Interviewer: Which surface of the target does this nanobody cover?

Designer: A short helix and the neighbouring strands and loops of a lipid/polyisoprenoid-binding YceI-like protein from Oceanospirillales. All structures and binding outcomes here are computed, not measured.

Interviewer: The target sequence is: MRFSIRAFIISLAVTFSSLSMADWSLQQPSSIHFLTSKNTHTTEIHHFKKFNASVNASGIAKLTIDLASVDTRIGIRDERMQEHLFETSRFSQASFEAEIPADVFAKVNAGQQTQFELKGKISLHGEQAQAGCQVIISPNKDKTITVTSITPMLIAAEDFKLVAGINKLKEIAGLKSITYTVPLNFSLSFKAD

The starting nanobody is: QVQLVESGGGSVQAGGSLRLSCAASGVISSIFLMGWFRQAPGKQREFVAAIFVASGRAYYADSVKGRFTITRDNAKNTMYLQMDSLKPEDTAVYYCNAGSLLSGRDGSPYWGQGTQVTVSS

The predicted pose of the binder on its target:
Amino acid sequence: MRFSIRAFIISLAVTFSSLSMADWSLQQPSSIHFLTSKNTHTTEIHHFKKFNASVNASGIAKLTIDLASVDTRIGIRDERMQEHLFETSRFSQASFEAEIPADVFAKVNAGQQTQFELKGKISLHGEQAQAGCQVIISPNKDKTITVTSITPMLIAAEDFKLVAGINKLKEIAGLKSITYTVPLNFSLSFKAD
Amino acid sequence: QVQLVESGGGSVQAGGSLRLSCAASGVISSIFLMGWFRQAPGKQREFVAAIFVASGRAYYADSVKGRFTITRDNAKNTMYLQMDSLKPEDTAVYYCNAGSLLSGRDGSPYWGQGTQVTVSS
């Protein structure tokens, strides 16, 4: 087993540096908000209270949202969204995954505020669709990073089989309309692990 | 820590080629991203190219796309920038850059001292 000691040391070093480390973890304050409009002219801003995000060493960003954490500031509406819209007993999370370009990381590491088009895949309600928005990444003096949406991410209910759930909420609430396209904005703060 | 040594700079006529090298030594396991920046006199430092160490995925500034190629030799821990079809606008000091995806307090990202590239018309 002459090569096993040398190969073992090399393998362990590569394994430690490559596979076991998350490079960034989410910190507060961070927020995810979305907008709905009812009866044509009444627009409201809602948020999710529980979510997590990370970026790995290969530049793959992942965001997960606990859908039961939806907060419209009206408890019965939150329950109805969980039951009839998101169906959280079956689909507890939404997720987003994106590849971040190396030039973005290189510029941010060089201390440059950087704007780019974030493109990725949303998983929501058992369906998947591509989505994107313009974001700005700002390196801060305390070695943290802030990622802020400049344009909203547009979530179309029909892409995720959510139209029936929206129509049910409209019926229950006695509303004339609820929008099917939902703008979503975020500001996410990250620290180095 | 990590030390970066650039080489391969020089003077060349427009349309010519140069190949820059950046040799990395020290704590190599902390390097996930390597790249090149350049700075012309009176201008801010600008991004040129970057490569992920693990995947080998490479990214380029629009001004050099199609003319420059970044590669890495894993065995030598050395990154290369092949610069073809050089233009006078490419004249600058070229800096090698490396580090984690997230800058650290200990001078991460790491920078080389720079190598001059001069392209005459």

Numbering runs sequentially along each chain, with no antibody scheme. What does L102Y in CDR3 do?

Designer: The binder's L102 rests against the target's W24, I145 and A192. Tyrosine is predicted to weaken binding. No reliable pose emerges, so I can only infer that its larger, polar-tipped ring fits this hydrophobic patch poorly. Leucine stays.

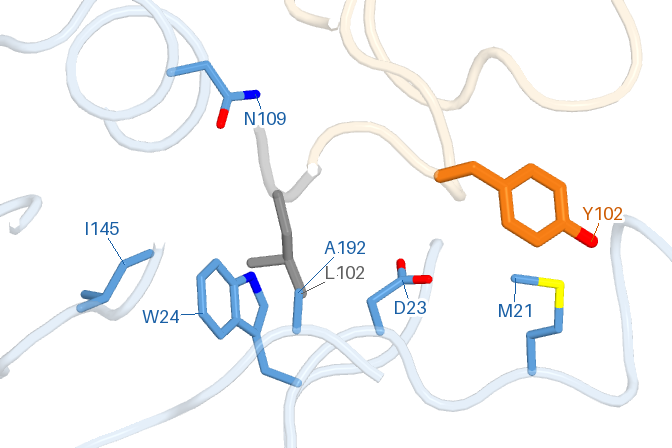
L102Y laid onto the earlier pose near target W24, I145 and A192, with the old side chain gray, the new one orange and target residues blue. The close-ups each come from a single predicted structure, whose polar contacts are dashed; some don't hold up in repeat predictions, and the text doesn't count them.

Interviewer: And S55N, in CDR2?

Designer: The serine has no consistent contact with the target. With asparagine, predicted binding is much stronger, making this the best design so far. The amide only grazes target S58, and binder D106 now lies near the like-charged target D23. Longer polar reach may help, but these contacts don't explain so large a gain.

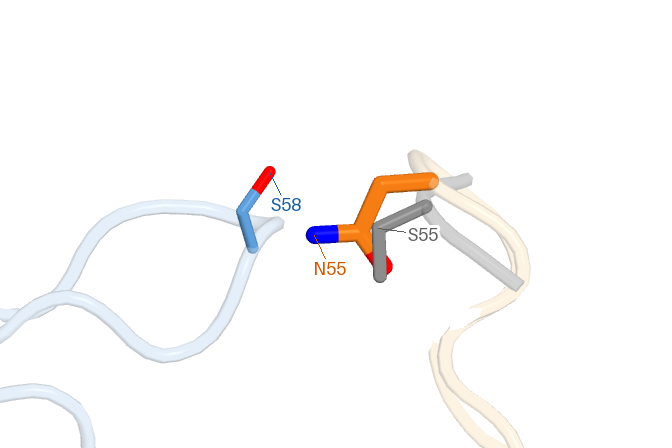
S55N beside target S58.

Interviewer: What about adding L33V in CDR1?

Designer: Binder L33 lies against A102, F105 and A106 on the target helix. The swap is predicted to weaken binding and is dropped. Valine loses A102, and backbone hydrogen bonds from binder R45 and L101 to target Q112 and N109 disappear. The shorter side chain probably supports the helix less well.

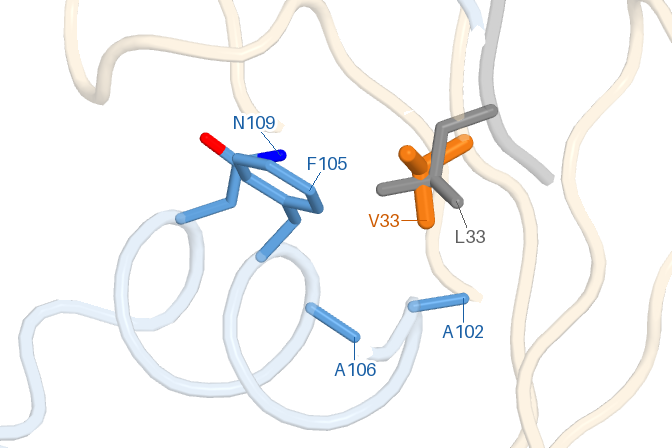
L33V with target A102, F105 and A106.

Interviewer: How does Y59G in CDR2 fare?

Designer: The tyrosine hydrogen-bonds to target E99 and leans on P101 and A102. Removing it is predicted to strengthen binding, so Y59G joins S55N. Glycine just brushes target A102 and D103, while binder R57 loses its salt bridge to E99 and gains a hydrogen bond to the target's I100 backbone. The extra room may let CDR2 settle differently.

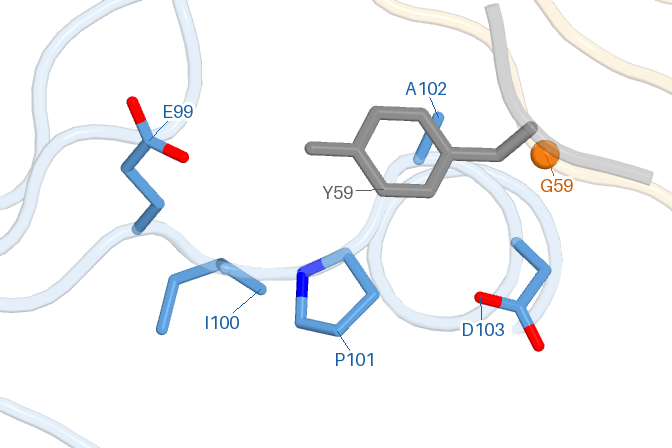
Y59G near target E99, P101, A102 and D103.

Interviewer: What happens with A50L, also in CDR2?

Designer: The alanine touches target A102. Predicted binding is much weaker with leucine, so alanine remains. Leucine meets target A106 instead, while binder L33 loses A106 and F47 loses target K107. Some contacts form elsewhere, including R57's salt bridge, but the added bulk probably nudges the helix out of place.

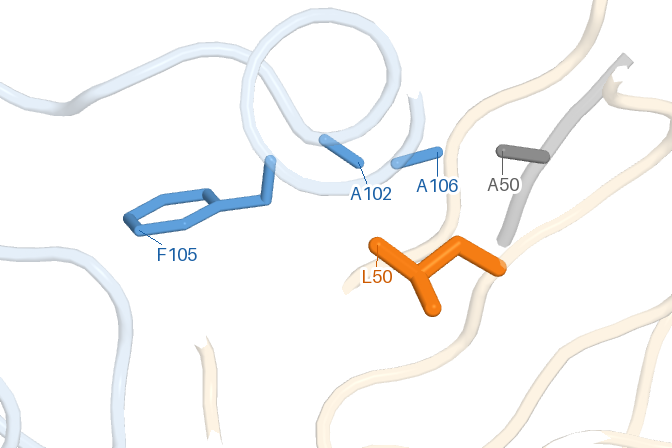
A50L facing target A102, F105 and A106.

Interviewer: And P109M in CDR3?

Designer: The binder's proline sits against the target's N109. Predicted binding is about the same, and the swap isn't kept. Methionine touches that same asparagine, and binder F32 picks up target F105. Either side chain seems able to supply this contact.

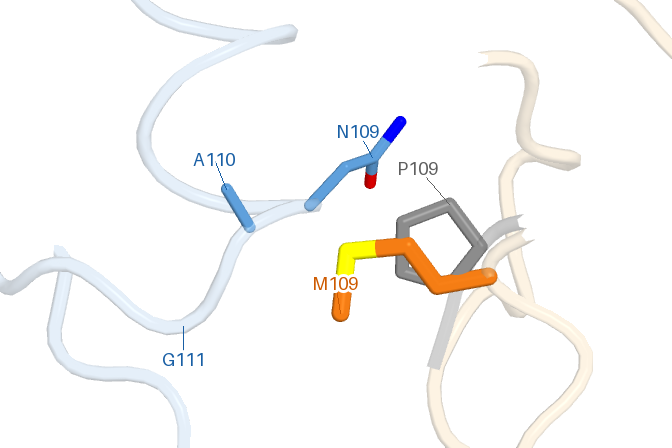
P109M beside target N109 and A110.

Interviewer: What does F32L do in CDR1?

Designer: In the best design so far, F32 contacts target A57. Leucine leaves predicted binding essentially unchanged, so phenylalanine stays. The new side chain reaches target D23, A57 and F105, suggesting that an aromatic ring isn't essential, though the extra contacts bring no clear benefit.

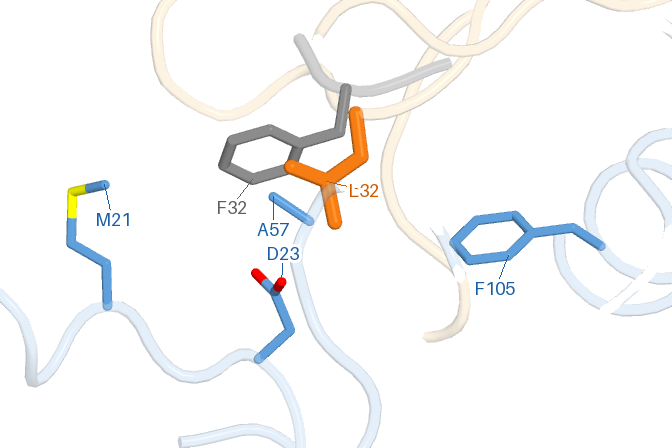
F32L among target D23, A57 and F105.

Interviewer: And the same substitution in CDR2, F52L?

Designer: That ring spans target S58, G59, A102 and F105. The swap is predicted to strengthen binding and is carried forward with S55N/Y59G. Leucine keeps only A102, but binder N55 now hydrogen-bonds to the target's S58 backbone, while binder A54 and F32 reach target A57 and F105. A smaller side chain plausibly lets its neighbours move closer.

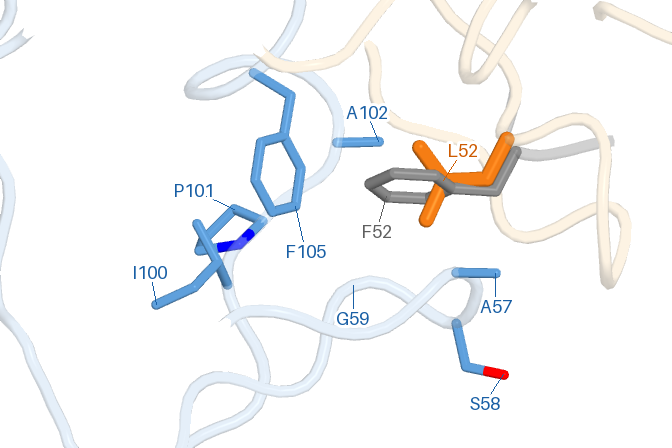
F52L with target S58, G59, A102 and F105.

Interviewer: How about N97S, at the base of CDR3?

Designer: Binder N97 hydrogen-bonds to target N109. There is little change in predicted binding, and asparagine is retained. Serine makes no lasting contact, but the backbone of binder S100 gains a hydrogen bond to N109, which may compensate.

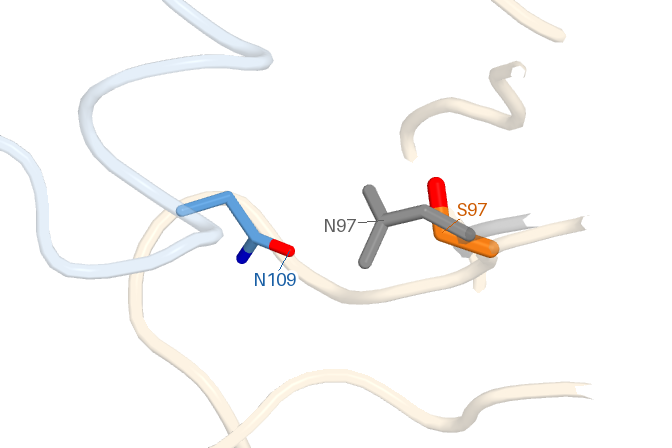
N97S near target N109.

Interviewer: What about reversing a CDR3 charge with R105E?

Designer: The arginine only skims target A192 and D193. Predicted binding hardly moves, so the swap is left out. Glutamate has no regular partner on the target, and the charge here probably contributes little.

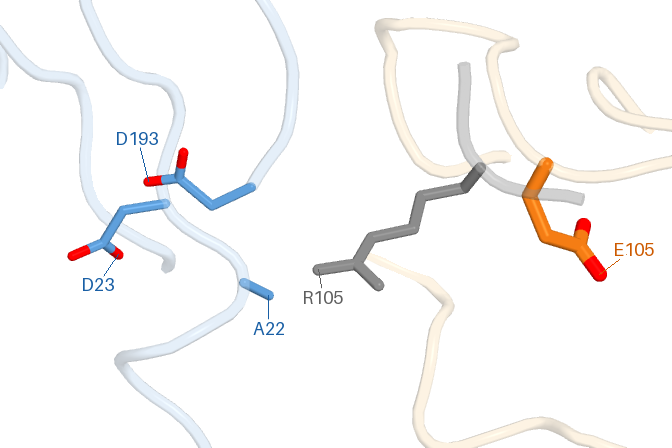
R105E near target D23 and D193.

Interviewer: And S103N, in the same loop?

Designer: Binder S103 has no persistent target contact in the best design so far. With asparagine, predicted binding is similar, and serine stays. The new side chain lies against target W24, but that contact apparently adds little.

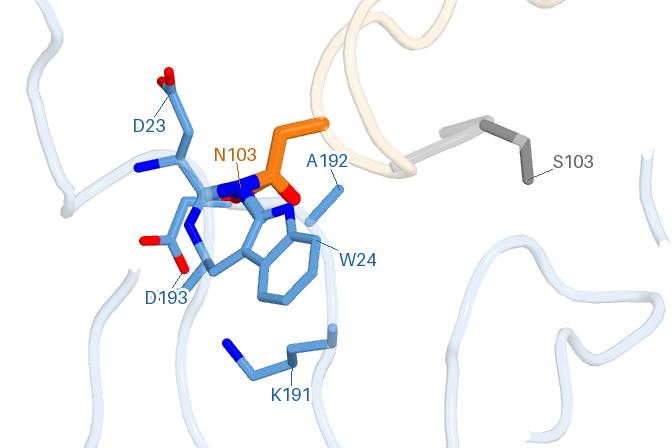
S103N near target W24 and A192, with the old binder laid onto the new pose.

Interviewer: What does G99D do in CDR3?

Designer: The binder's glycine lightly touches target N109. Aspartate is predicted to weaken binding and isn't adopted. It makes fuller contact with N109, and binder S100 gains a backbone hydrogen bond there, so the contacts don't account for the loss. Partly burying a charge or restricting the loop's backbone could be the cost.

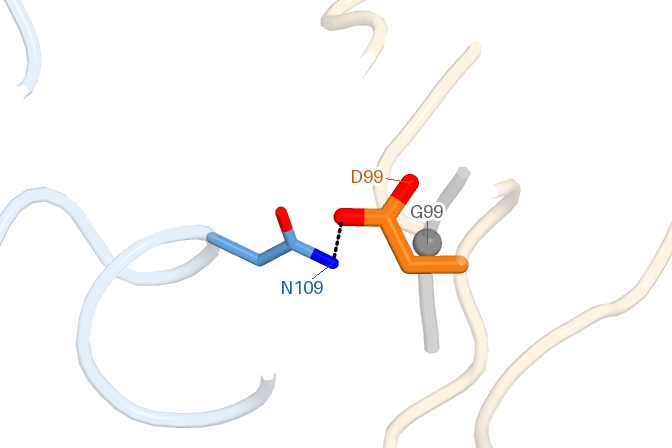
G99D beside target N109.

Interviewer: How does S103G compare?

Designer: It replaces that same unengaged serine. Predicted binding stays about level, so the best design so far stands. Glycine makes only glancing contact with target N109 and K143. With serine, asparagine and glycine performing alike, the position looks tolerant.

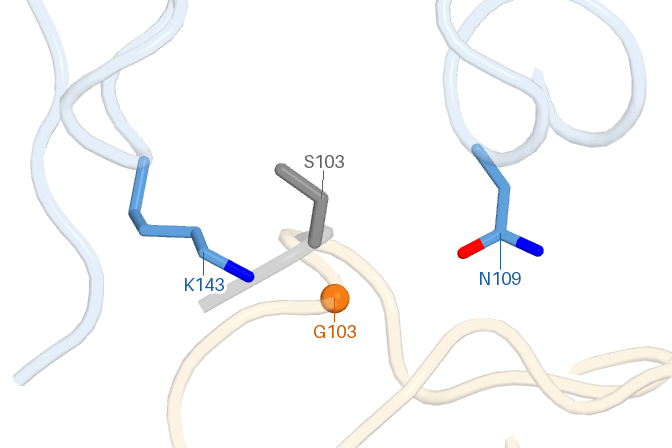
S103G near target N109 and K143.

Interviewer: And A50W in CDR2?

Designer: With F52L in place, the binder's alanine just grazes target A102 and A106. Tryptophan is predicted to weaken binding sharply and is discarded. The complex has no dependable pose, so its contacts are unknown. Together with A50L, this suggests there is little room against the helix, even where alanine's contact looks light.

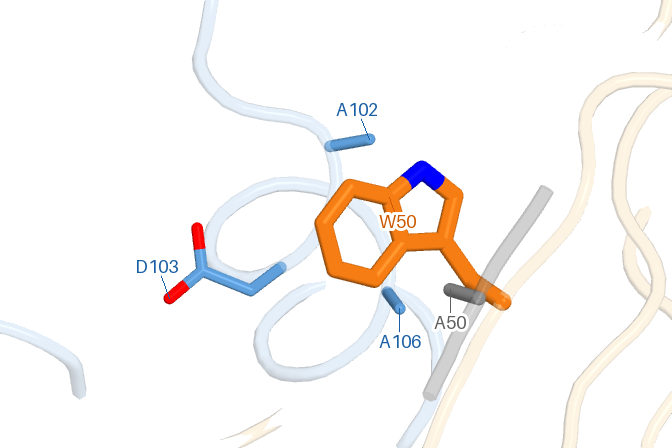
A50W with target A102, D103 and A106.

Interviewer: What about R105I in CDR3?

Designer: Again the arginine starts out brushing target A192 and D193. The swap makes no real difference to predicted binding, and arginine remains. Isoleucine meets target K143, and binder S100 gains a backbone hydrogen bond to target N109. Positive, negative and hydrophobic side chains all fare similarly, as might be expected at the interface's edge.

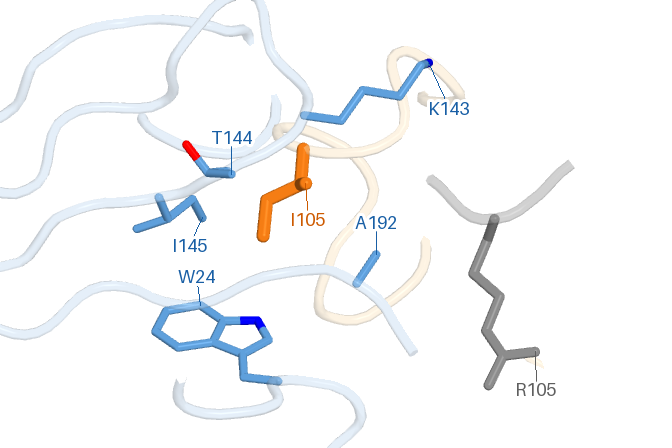
R105I near target K143 and A192, with the old binder laid onto the new pose.

Interviewer: Which design comes out best overall?

Designer: F52L/S55N/Y59G, with all three swaps in CDR2. Its predicted binding is much stronger than that of the starting nanobody, and its interface is modelled with confidence.

Its sequence is: QVQLVESGGGSVQAGGSLRLSCAASGVISSIFLMGWFRQAPGKQREFVAAILVANGRAGYADSVKGRFTITRDNAKNTMYLQMDSLKPEDTAVYYCNAGSLLSGRDGSPYWGQGTQVTVSS

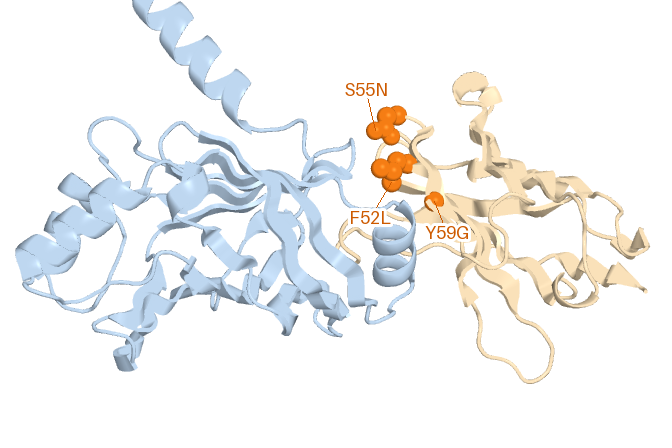
The whole final complex, with the target pale blue, the binder pale orange and the side chains that differ from the start as orange spheres.

Interviewer: So what does this target want from a binder?

Designer: The predictions favor hydrophobic cover for the target helix around F105, A106 and A110, supplied by binder F32, L33, F37, F47, L101 and W111. Of those, only 32 and 33 are varied here, and leucine suits both. Binder position 102 favors leucine over tyrosine against target W24, I145 and A192.

In CDR2 they favor less bulk, with alanine at 50, leucine at 52 and glycine at 59, alongside polar side chains that reach the target's backbone. Binder N55 hydrogen-bonds to S58, and R57 to S58, G59 and I100, with its salt bridge to E99 present again in the final model.

Binder positions 97, 103, 105 and 109 tolerate the alternatives tried without a predicted gain. The changes to avoid are large side chains at binder position 50, valine at 33, aspartate at 99 and tyrosine at 102.